Minibinder design against an Oceanospirillum methyltransferase domain

A valine on a helix near the N-terminus offers a hydrophobic knob in the middle of this site, with proline-containing loops on either side. The target is a methylated-DNA-[protein]-cysteine S-methyltransferase DNA binding domain-containing protein from Oceanospirillum, and the binder is a 71-residue minibinder. All structures here are modelled, so every effect on binding is a prediction.

Target sequence: MNDSPIPKQVLITSMVAQIPEGRFSTYGRIAALLPETHARQVARVLAQLPAGSTLPWHRVVNSQFKASTFGHCAEQQARLRAEGLLFDQKGRLPKDKVWPESLSTTDTQPEKFCKKISNSET

Starting binder: SMKDRIFRRYIEAIAEIEAEYQSALRYVAASGYSERRKRRLRRMLKRGLVKWKQYALNRYRREMEEADAAS

Here is the predicted structure of the unmutated complex.
């Protein structure tokens, strides 16, 4: 039985669903948590979500910690503000709210990052 | 009625979320990943399912409260 032509799409949406309220992530950080996944694939999946999706797509921003321009920047910022995230003067989210907190440690193996996410509770 | 549309929207969202979850399970099962990686991915997928269903439920509750307030 054939899966959808975008099989990685569901891994991406599942990871995005796990970003805690009041936190945010980036396209690259989400990709790093998944096997053989790139930031552009994450961006494409989120850009193709149907209108009115309940997925917290607003919690994923670019590598500069700024709201994306892929069609809903003002709405994205409003949702993030409603969750208590404060933008600085340049429109950037605070580093201490990025999720996961660190992808750069002595343990950079993808399996360890997957295990860390698997164990988190929200 | 407005409440009927809110309820149908919620049921449809749950069905779509569940269908995507089952599709992802099939993808993982057919993959060449190690059994350890498959187990981790299945656990991750289950947590995502639970969370996404909760977001759908929260939207439903909010819309129903708004419908009650507007009546």
């Amino acid at each position: 039985m054939n899966d959808s032509p975008i099989p990685k799409q569901v891994l991406i949406t599942s990871m995005v669903a796990q970003i805690p309220e009041g936190r945010f992530s980036t396209y690259g950080r989400i990709a790093a948590l998944l096997p053989e996944t790139h930031a552009r694939q994450v961006a494409r999946v989120l850009a193709q979500l149907p209108a009115g999706s309940t997925l917290p797509w607003h919690r994923v921003v670019n590598s500069q910690f700024k709201a994306s321009t892929f069609g809903h920047c003002a709405e994205q910022q409003a949702r993030l503000r409603a969750e208590g995230l404060l933008f600085d003067q340049k429109g950037r989210l605070p580093k201490d709210k990025v999720w996961p907190e660190s992808l750069s440690t002595t343990d950079t193996q993808p399996e360890k990052f997957c295990k860390k996410i698997s164990n988190s509770e929200t | 009625s407005m409440k009927d549309r809110i309820f149908r929207r919620y049921i449809e969202a749950i069905a779509e979320i569940e269908a995507e979850y089952q599709s992802a399970l099939r993808y993982v099962a057919a993959s060449g990943y190690s059994e350890r990686r498959k187990r981790r991915l299945r656990r991750m997928l289950k947590r995502g399912l639970v969370k996404w269903k909760q977001y759908a439920l929260n939207r439903y509750r909010r819309e129903m409260e708004e419908a009650d307030a507007a009546s």

At the start, the binder's first helix lays Glu20 and Ala24 against that valine, target Val10. Its second helix runs from target Pro35, past Ser14, Ala17 and Gln18, to the loop carrying Thr54. Each trial mutates the best design so far.

Trial 1 makes Tyr27Asp in the first helix, and the design ranks higher. The tyrosine lay against target Pro7 and Leu11, whereas the aspartate sits against Ile6 and Pro7. Binder Tyr33 also reaches target Ile6, while binder Leu45 loses its packing against Leu11. A shorter side chain may let the target's N-terminal loop settle closer. Asp27 is carried forward.

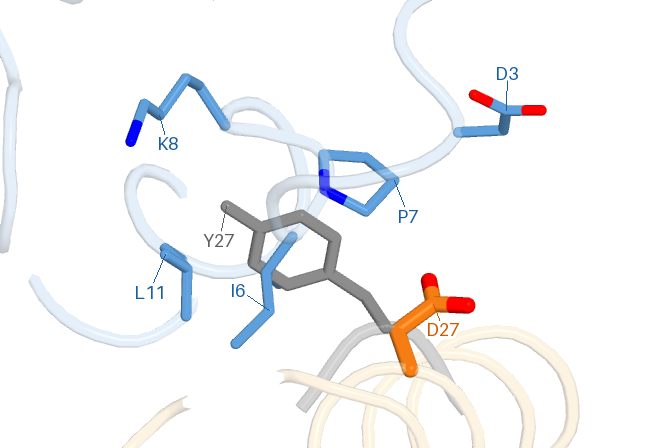
Tyr27Asp beside target Ile6, Pro7 and Leu11, with the old side chain gray, the new one orange and target residues blue. These views use one predicted model apiece and draw its polar contacts as dashes; the description keeps to bonds found in a majority of the models.

Trial 2, Tyr55Asp in the second helix, is predicted to diminish binding greatly. The tyrosine rested on target Ala17, Thr54 and Pro56 and hydrogen-bonded to the Ala17 backbone and target Arg59. The variant cannot be placed reliably, perhaps because aspartate is too short to span these residues and nothing else in this design compensates.

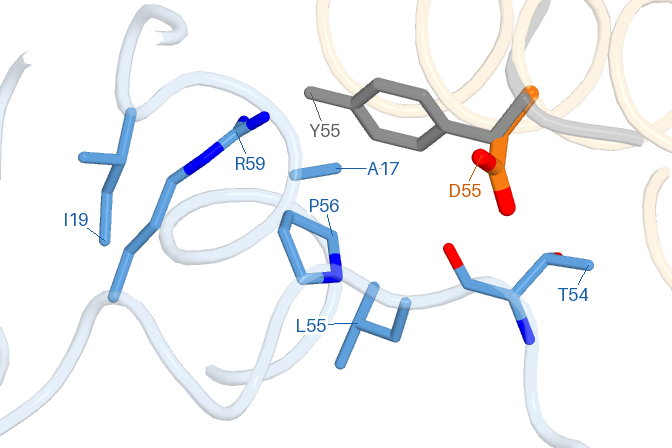
Tyr55Asp laid onto the earlier pose, near target Ala17, Thr54, Pro56 and Arg59.

Trial 3 combines Ala24Phe/Leu41Phe/Leu45Asp and ranks far worse. Binder Ala24 sat against target Val10, while the two leucines only grazed the patch around target Leu11. No dependable binding position emerges. The rings may crowd the interface, or the charge may suit this greasy patch poorly, but the effects cannot be separated.

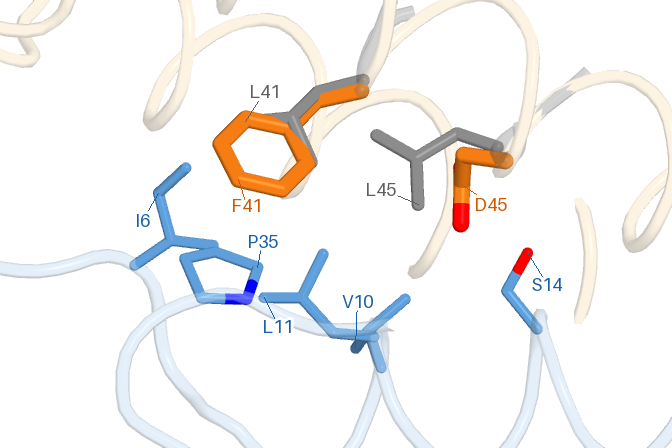
Leu41Phe and Leu45Asp laid onto the earlier pose, with target Ile6, Val10, Leu11 and Pro35.

Trial 4, Ala13Glu/Trp52Arg/Tyr55Asp, is predicted to boost binding. Glu13 hydrogen-bonds to target Thr54, where alanine had no lasting contact. Trp52 had bonded to that threonine and touched target Thr13 and Leu55; Arg52 lies against Ala17 instead. Asp55 only brushes target Thr54 and Pro56. Binder Glu20 picks up packing on target Val10, and binder Met44 loses its backbone hydrogen bond to Ser14. Tyr55Asp was costly alone, so its effect evidently depends on its companions. All three mutations join Asp27 in the best design so far.

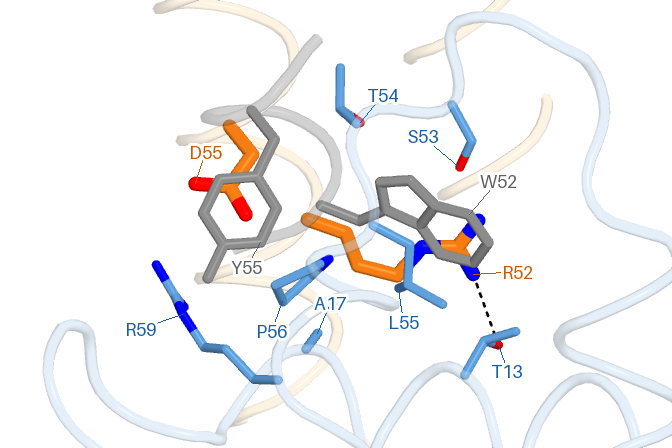
Trp52Arg and Tyr55Asp with target Thr13, Ala17, Thr54 and Pro56.

With Leu41Trp in trial 5, the modelled interaction gets much weaker. Leucine, early in the second helix, touched target Pro35, and tryptophan adds Ile6 and Leu34. However, binder Tyr33 comes off Pro35 and binder Glu20 comes off Val10. The large ring seems to win its contacts at the expense of the wider fit.

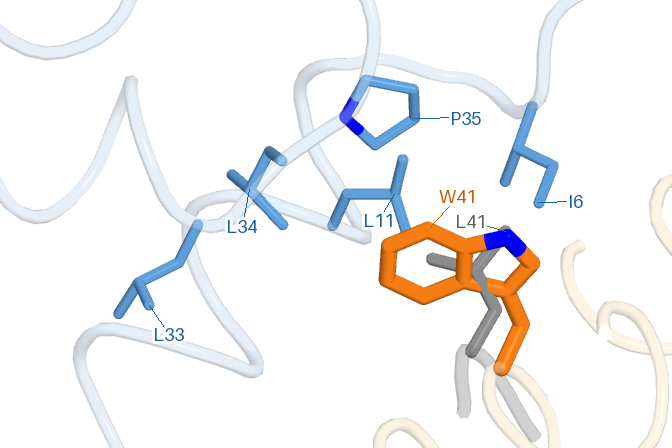
Leu41Trp among target Ile6, Leu34 and Pro35.

Trial 6, Glu13Asp/Tyr33Leu/Lys51Ile, gives a far poorer predicted binder. Glu13 bonded to target Thr54, Tyr33 in the binder's loop covered target Pro5, Ile6 and Pro35, and Lys51 lay on Ala17. The variant has no trustworthy placement. Losing a ring suited to stacking on prolines could matter, though either of the other mutations could too.

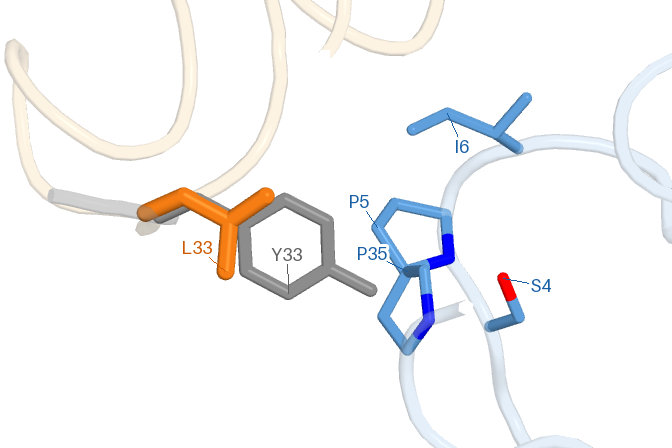
Tyr33Leu laid onto the earlier pose, beside target Pro5, Ile6 and Pro35.

Trial 7 introduces Arg47Asn/Lys51Tyr/Arg59Leu and ranks much lower. Along the second helix, Arg47 hydrogen-bonded to target Gln18, Lys51 touched Ala17, and binder Arg59 bonded to the target Gly52 backbone while resting on Thr54. With these long, positive side chains replaced together, the binding geometry becomes uncertain, and no single mutation can be blamed.

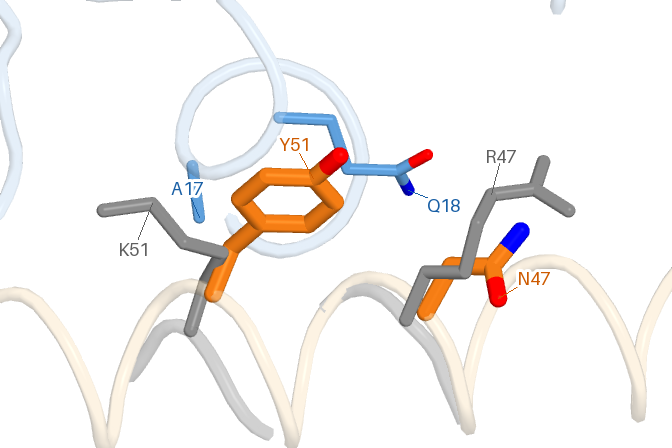
Lys51Tyr and Arg47Asn near target Ala17 and Gln18.

Trial 8, Arg47Lys, leaves predicted binding essentially unchanged. Lysine still lies against target Gln18 but lacks arginine's hydrogen bond. Meanwhile binder Glu13 adds packing on target Thr54, and the Met44 backbone regains its bond to target Ser14. These gains may offset the loss, or the arginine's bond may matter little. Arg47 stays.

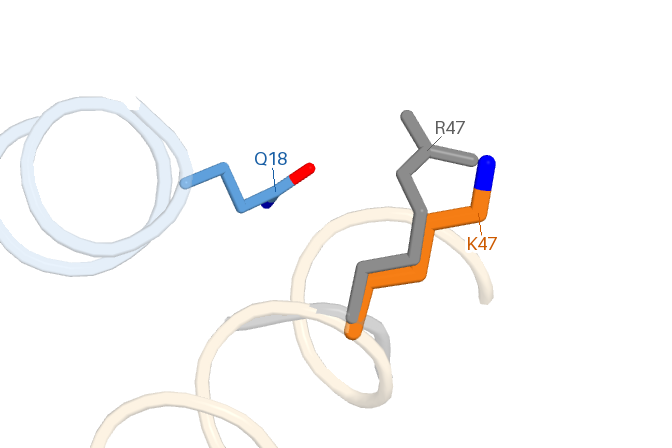
Arg47Lys next to target Gln18.

Trial 9 restores tryptophan with Arg52Trp, which is predicted to diminish binding sharply. Arginine packed against target Ala17, and without it the binder finds no reliable position. This isolates one part of trial 4: alongside Glu13 and Asp55, arginine is strongly preferred, although tryptophan sat in the starting interface. Its positive charge may balance those added acids.

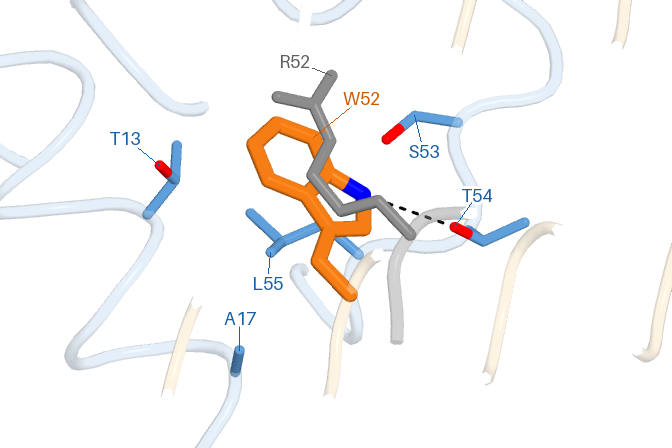
Arg52Trp with target Thr13, Ala17, Thr54 and Leu55.

In trial 10, Ser31Gln in the binder's loop ranks worse. Serine touched target Pro5, whereas glutamine touches Ile6. Binder Asp27, Val28 and Tyr33 already cover that isoleucine, so the longer polar side chain may trade a useful contact for a redundant one.

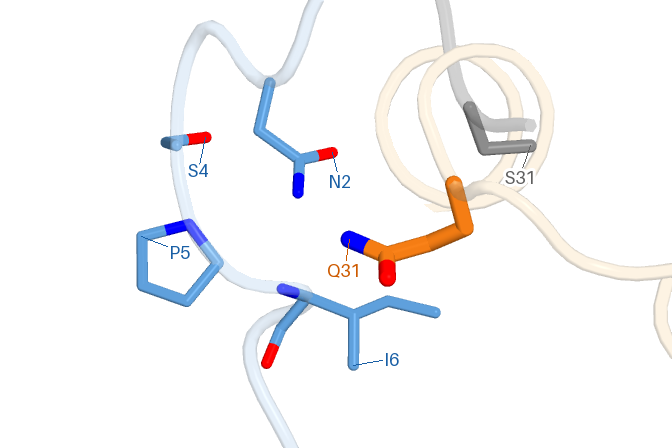
Ser31Gln beside target Ser4, Pro5 and Ile6.

Trial 11 makes Leu45Phe, and the modelled interaction gets far weaker. Leucine only skimmed target Val10, Leu11 and Ser14, while phenylalanine presses on all of them and on Ile6. Binder Met44 gains target Leu34, but binder Glu20 and Ala24 both lose Val10, and Tyr33 loses Pro35. As at position 41, the added bulk appears to prop other parts of the binder away from the target.

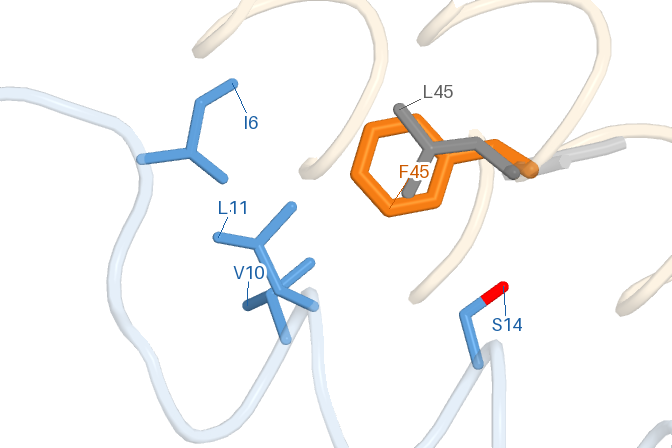
Leu45Phe among target Ile6, Val10, Leu11 and Ser14.

Trial 12, Glu20Leu/Leu41Val/Asp55Thr, ranks far lower. Leu20 hardly reaches target Val10, where glutamate packed, and Val41 gives up Pro35 for glancing contact with Ile6 and Leu11. Binder Tyr33 also loses Pro35. Thr55 settles against target Thr54 and binder Lys51 gains Gln18, but these additions apparently cannot repay the looser fit elsewhere.

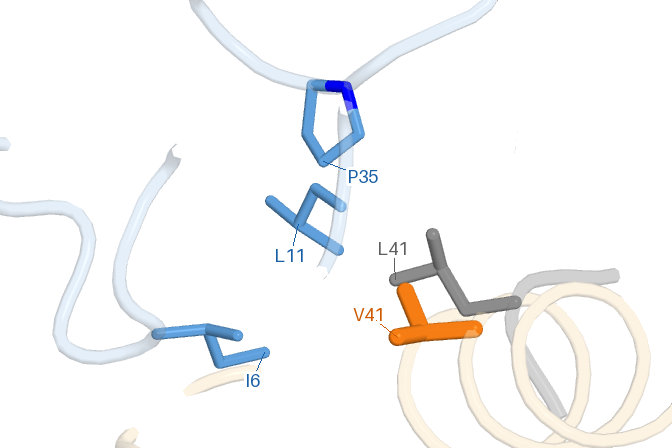
Leu41Val with target Ile6, Leu11 and Pro35.

Trial 13 brings in Glu13Met/Ala24Ser/Leu45Lys and ranks about the same. The bond to target Thr54 from position 13 and the packing on Val10 from position 24 disappear, and none of the new residues holds a steady contact. The binder sits differently, so the tie says little about tolerance within the original interface. The mutations are not kept.

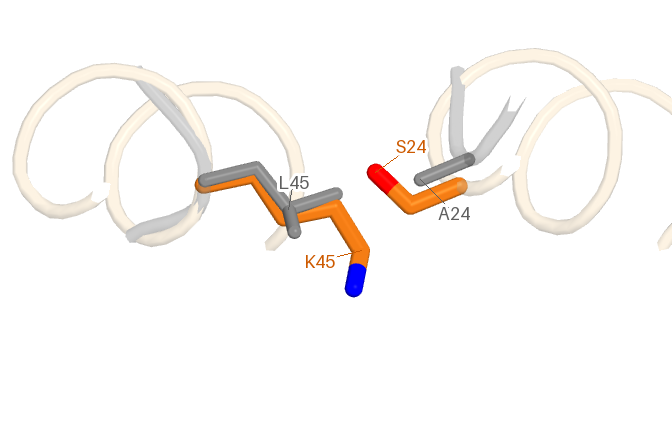
Leu45Lys and Ala24Ser, with the old binder laid onto the new pose and no target residue close enough to draw.

Trial 14, Lys51Val, yields a much poorer predicted binder. The lysine lay across target Ala17, and the variant has no well-defined docking position. Valine is short, branched near the backbone and less favorable in helices, so lost reach, lost charge or a less stable helix could each contribute.

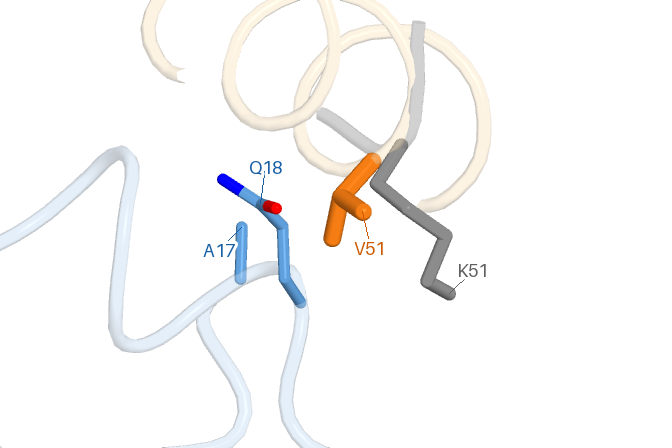
Lys51Val laid onto the earlier pose, near target Ala17 and Gln18.

Trial 15, Ala24Leu/Lys51Leu/Arg59Val, is predicted to diminish binding by a wide margin. The original residues met target Val10, Ala17 and the Gly52 to Thr54 stretch, respectively. The binder now adopts another arrangement, with Leu51 on target Phe113 and neither Leu24 nor Val59 steadily engaged. Added hydrophobicity does not hold the original interface together here.

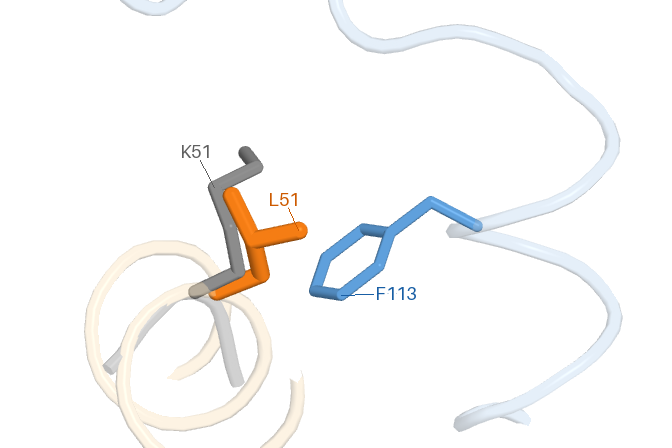
Lys51Leu beside target Phe113, with the old binder laid onto the new pose.

In trial 16, Ala24Gly/Tyr33Lys/Arg52Met ranks much worse. Glycine scarcely reaches target Val10. Lys33 keeps target Ile6 and forms a salt bridge with Glu36 but abandons Pro5 and Pro35, while Met52 retains Ala17. As the binder shifts, its Glu20 bonds to target Thr13, Ser31 meets Ile6 and the Met44 backbone bonds to Ser14; its Asp27 leaves Ile6 and its Arg59 releases Gly52. The new polar contacts seem a poor exchange for the lost fit.

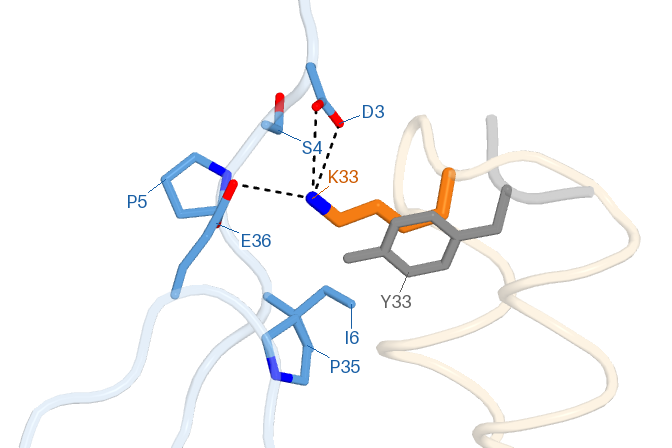
Tyr33Lys with target Pro5, Ile6, Pro35 and Glu36.

Trial 17, Glu13Ala/Asp55Tyr/Asp68Ala, makes little difference to predicted binding. Ala13 loses the bond to target Thr54, and position 68 has no steady contact before or after. The binder docks differently, with Tyr55 against target Asp107 through Pro110 instead of its earlier partners. This is therefore no clean test of tyrosine at the original site, and the best design so far stands.

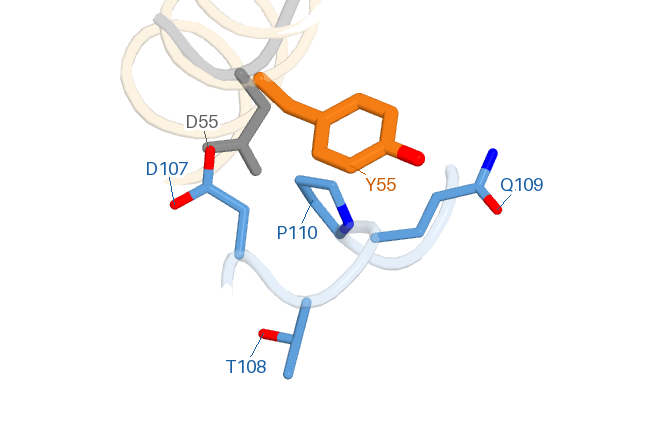
Asp55Tyr beside target Asp107, Thr108, Gln109 and Pro110, with the old binder laid onto the new pose.

With Glu20Tyr in trial 18, the modelled interaction gets much weaker. Tyrosine keeps the packing on target Val10 and adds hydrogen bonds to the backbone of Gln9 and Val10. Binder Met44 gains a backbone bond to target Ser14, and binder Lys51 reaches Gln18. These contacts do not explain the decline.

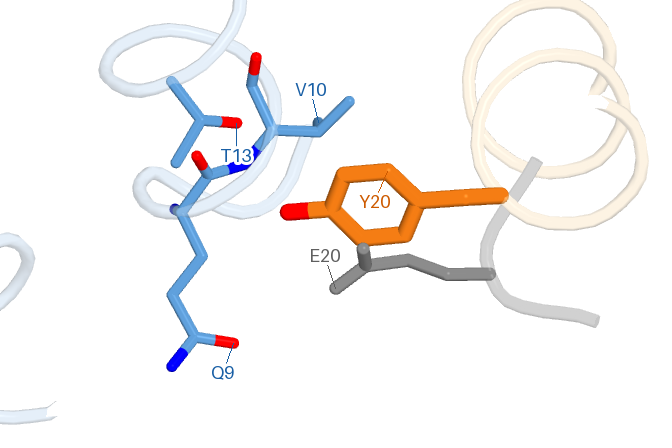
Glu20Tyr next to target Gln9, Val10 and Thr13.

The best design overall comes from trial 4 and carries Ala13Glu/Tyr27Asp/Trp52Arg/Tyr55Asp. It ranks far higher than the start, and its interface is predicted with confidence.

Final binder: SMKDRIFRRYIEEIAEIEAEYQSALRDVAASGYSERRKRRLRRMLKRGLVKRKQDALNRYRREMEEADAAS

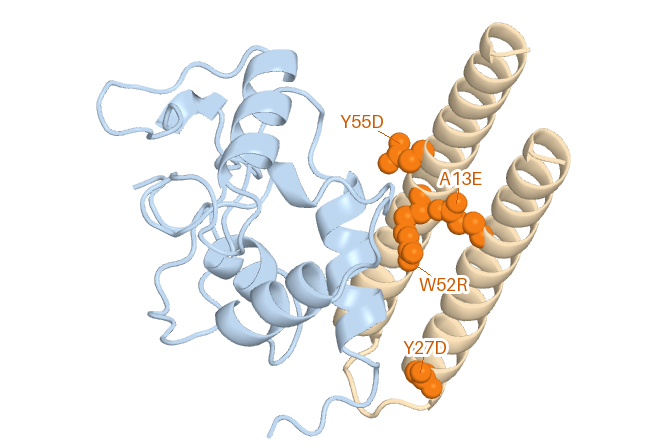
The final complex, with the target pale blue, the binder pale orange and side chains that differ from the start as orange spheres.

Around the target's N-terminal loop and Val10, the predictions favor a close fit made with modest side chains. Binder position 27 does better with aspartate than tyrosine, 31 with serine than glutamine, and 20 with glutamate than tyrosine. Ala24 on target Val10, Val28 on Ile6 and the Tyr33 ring against Pro5 and Pro35 complete this patch, although none was mutated alone. Binder positions 41 and 45 favor leucine over the aromatics tried, and the untested Met44 between them covers target Leu11, Ser14 and Met15.

Toward target Ala17, Gln18 and Thr54, the predictions favor long, flexible, charged side chains. The clearest cases are binder Lys51 and Arg52 on Ala17, the latter in the company of Glu13 and Asp55. Arginine or lysine serves at position 47, while binder Glu13 and Arg59 hydrogen-bond to the Thr54 loop, with their separate worth unresolved. The things to avoid are aromatic bulk at 20, 41 and 45, a short branched residue at 51, and Asp55 paired with Trp52. Extra contacts from one side chain deserve caution whenever they cost the binder its modelled packing on target Val10 or Pro35.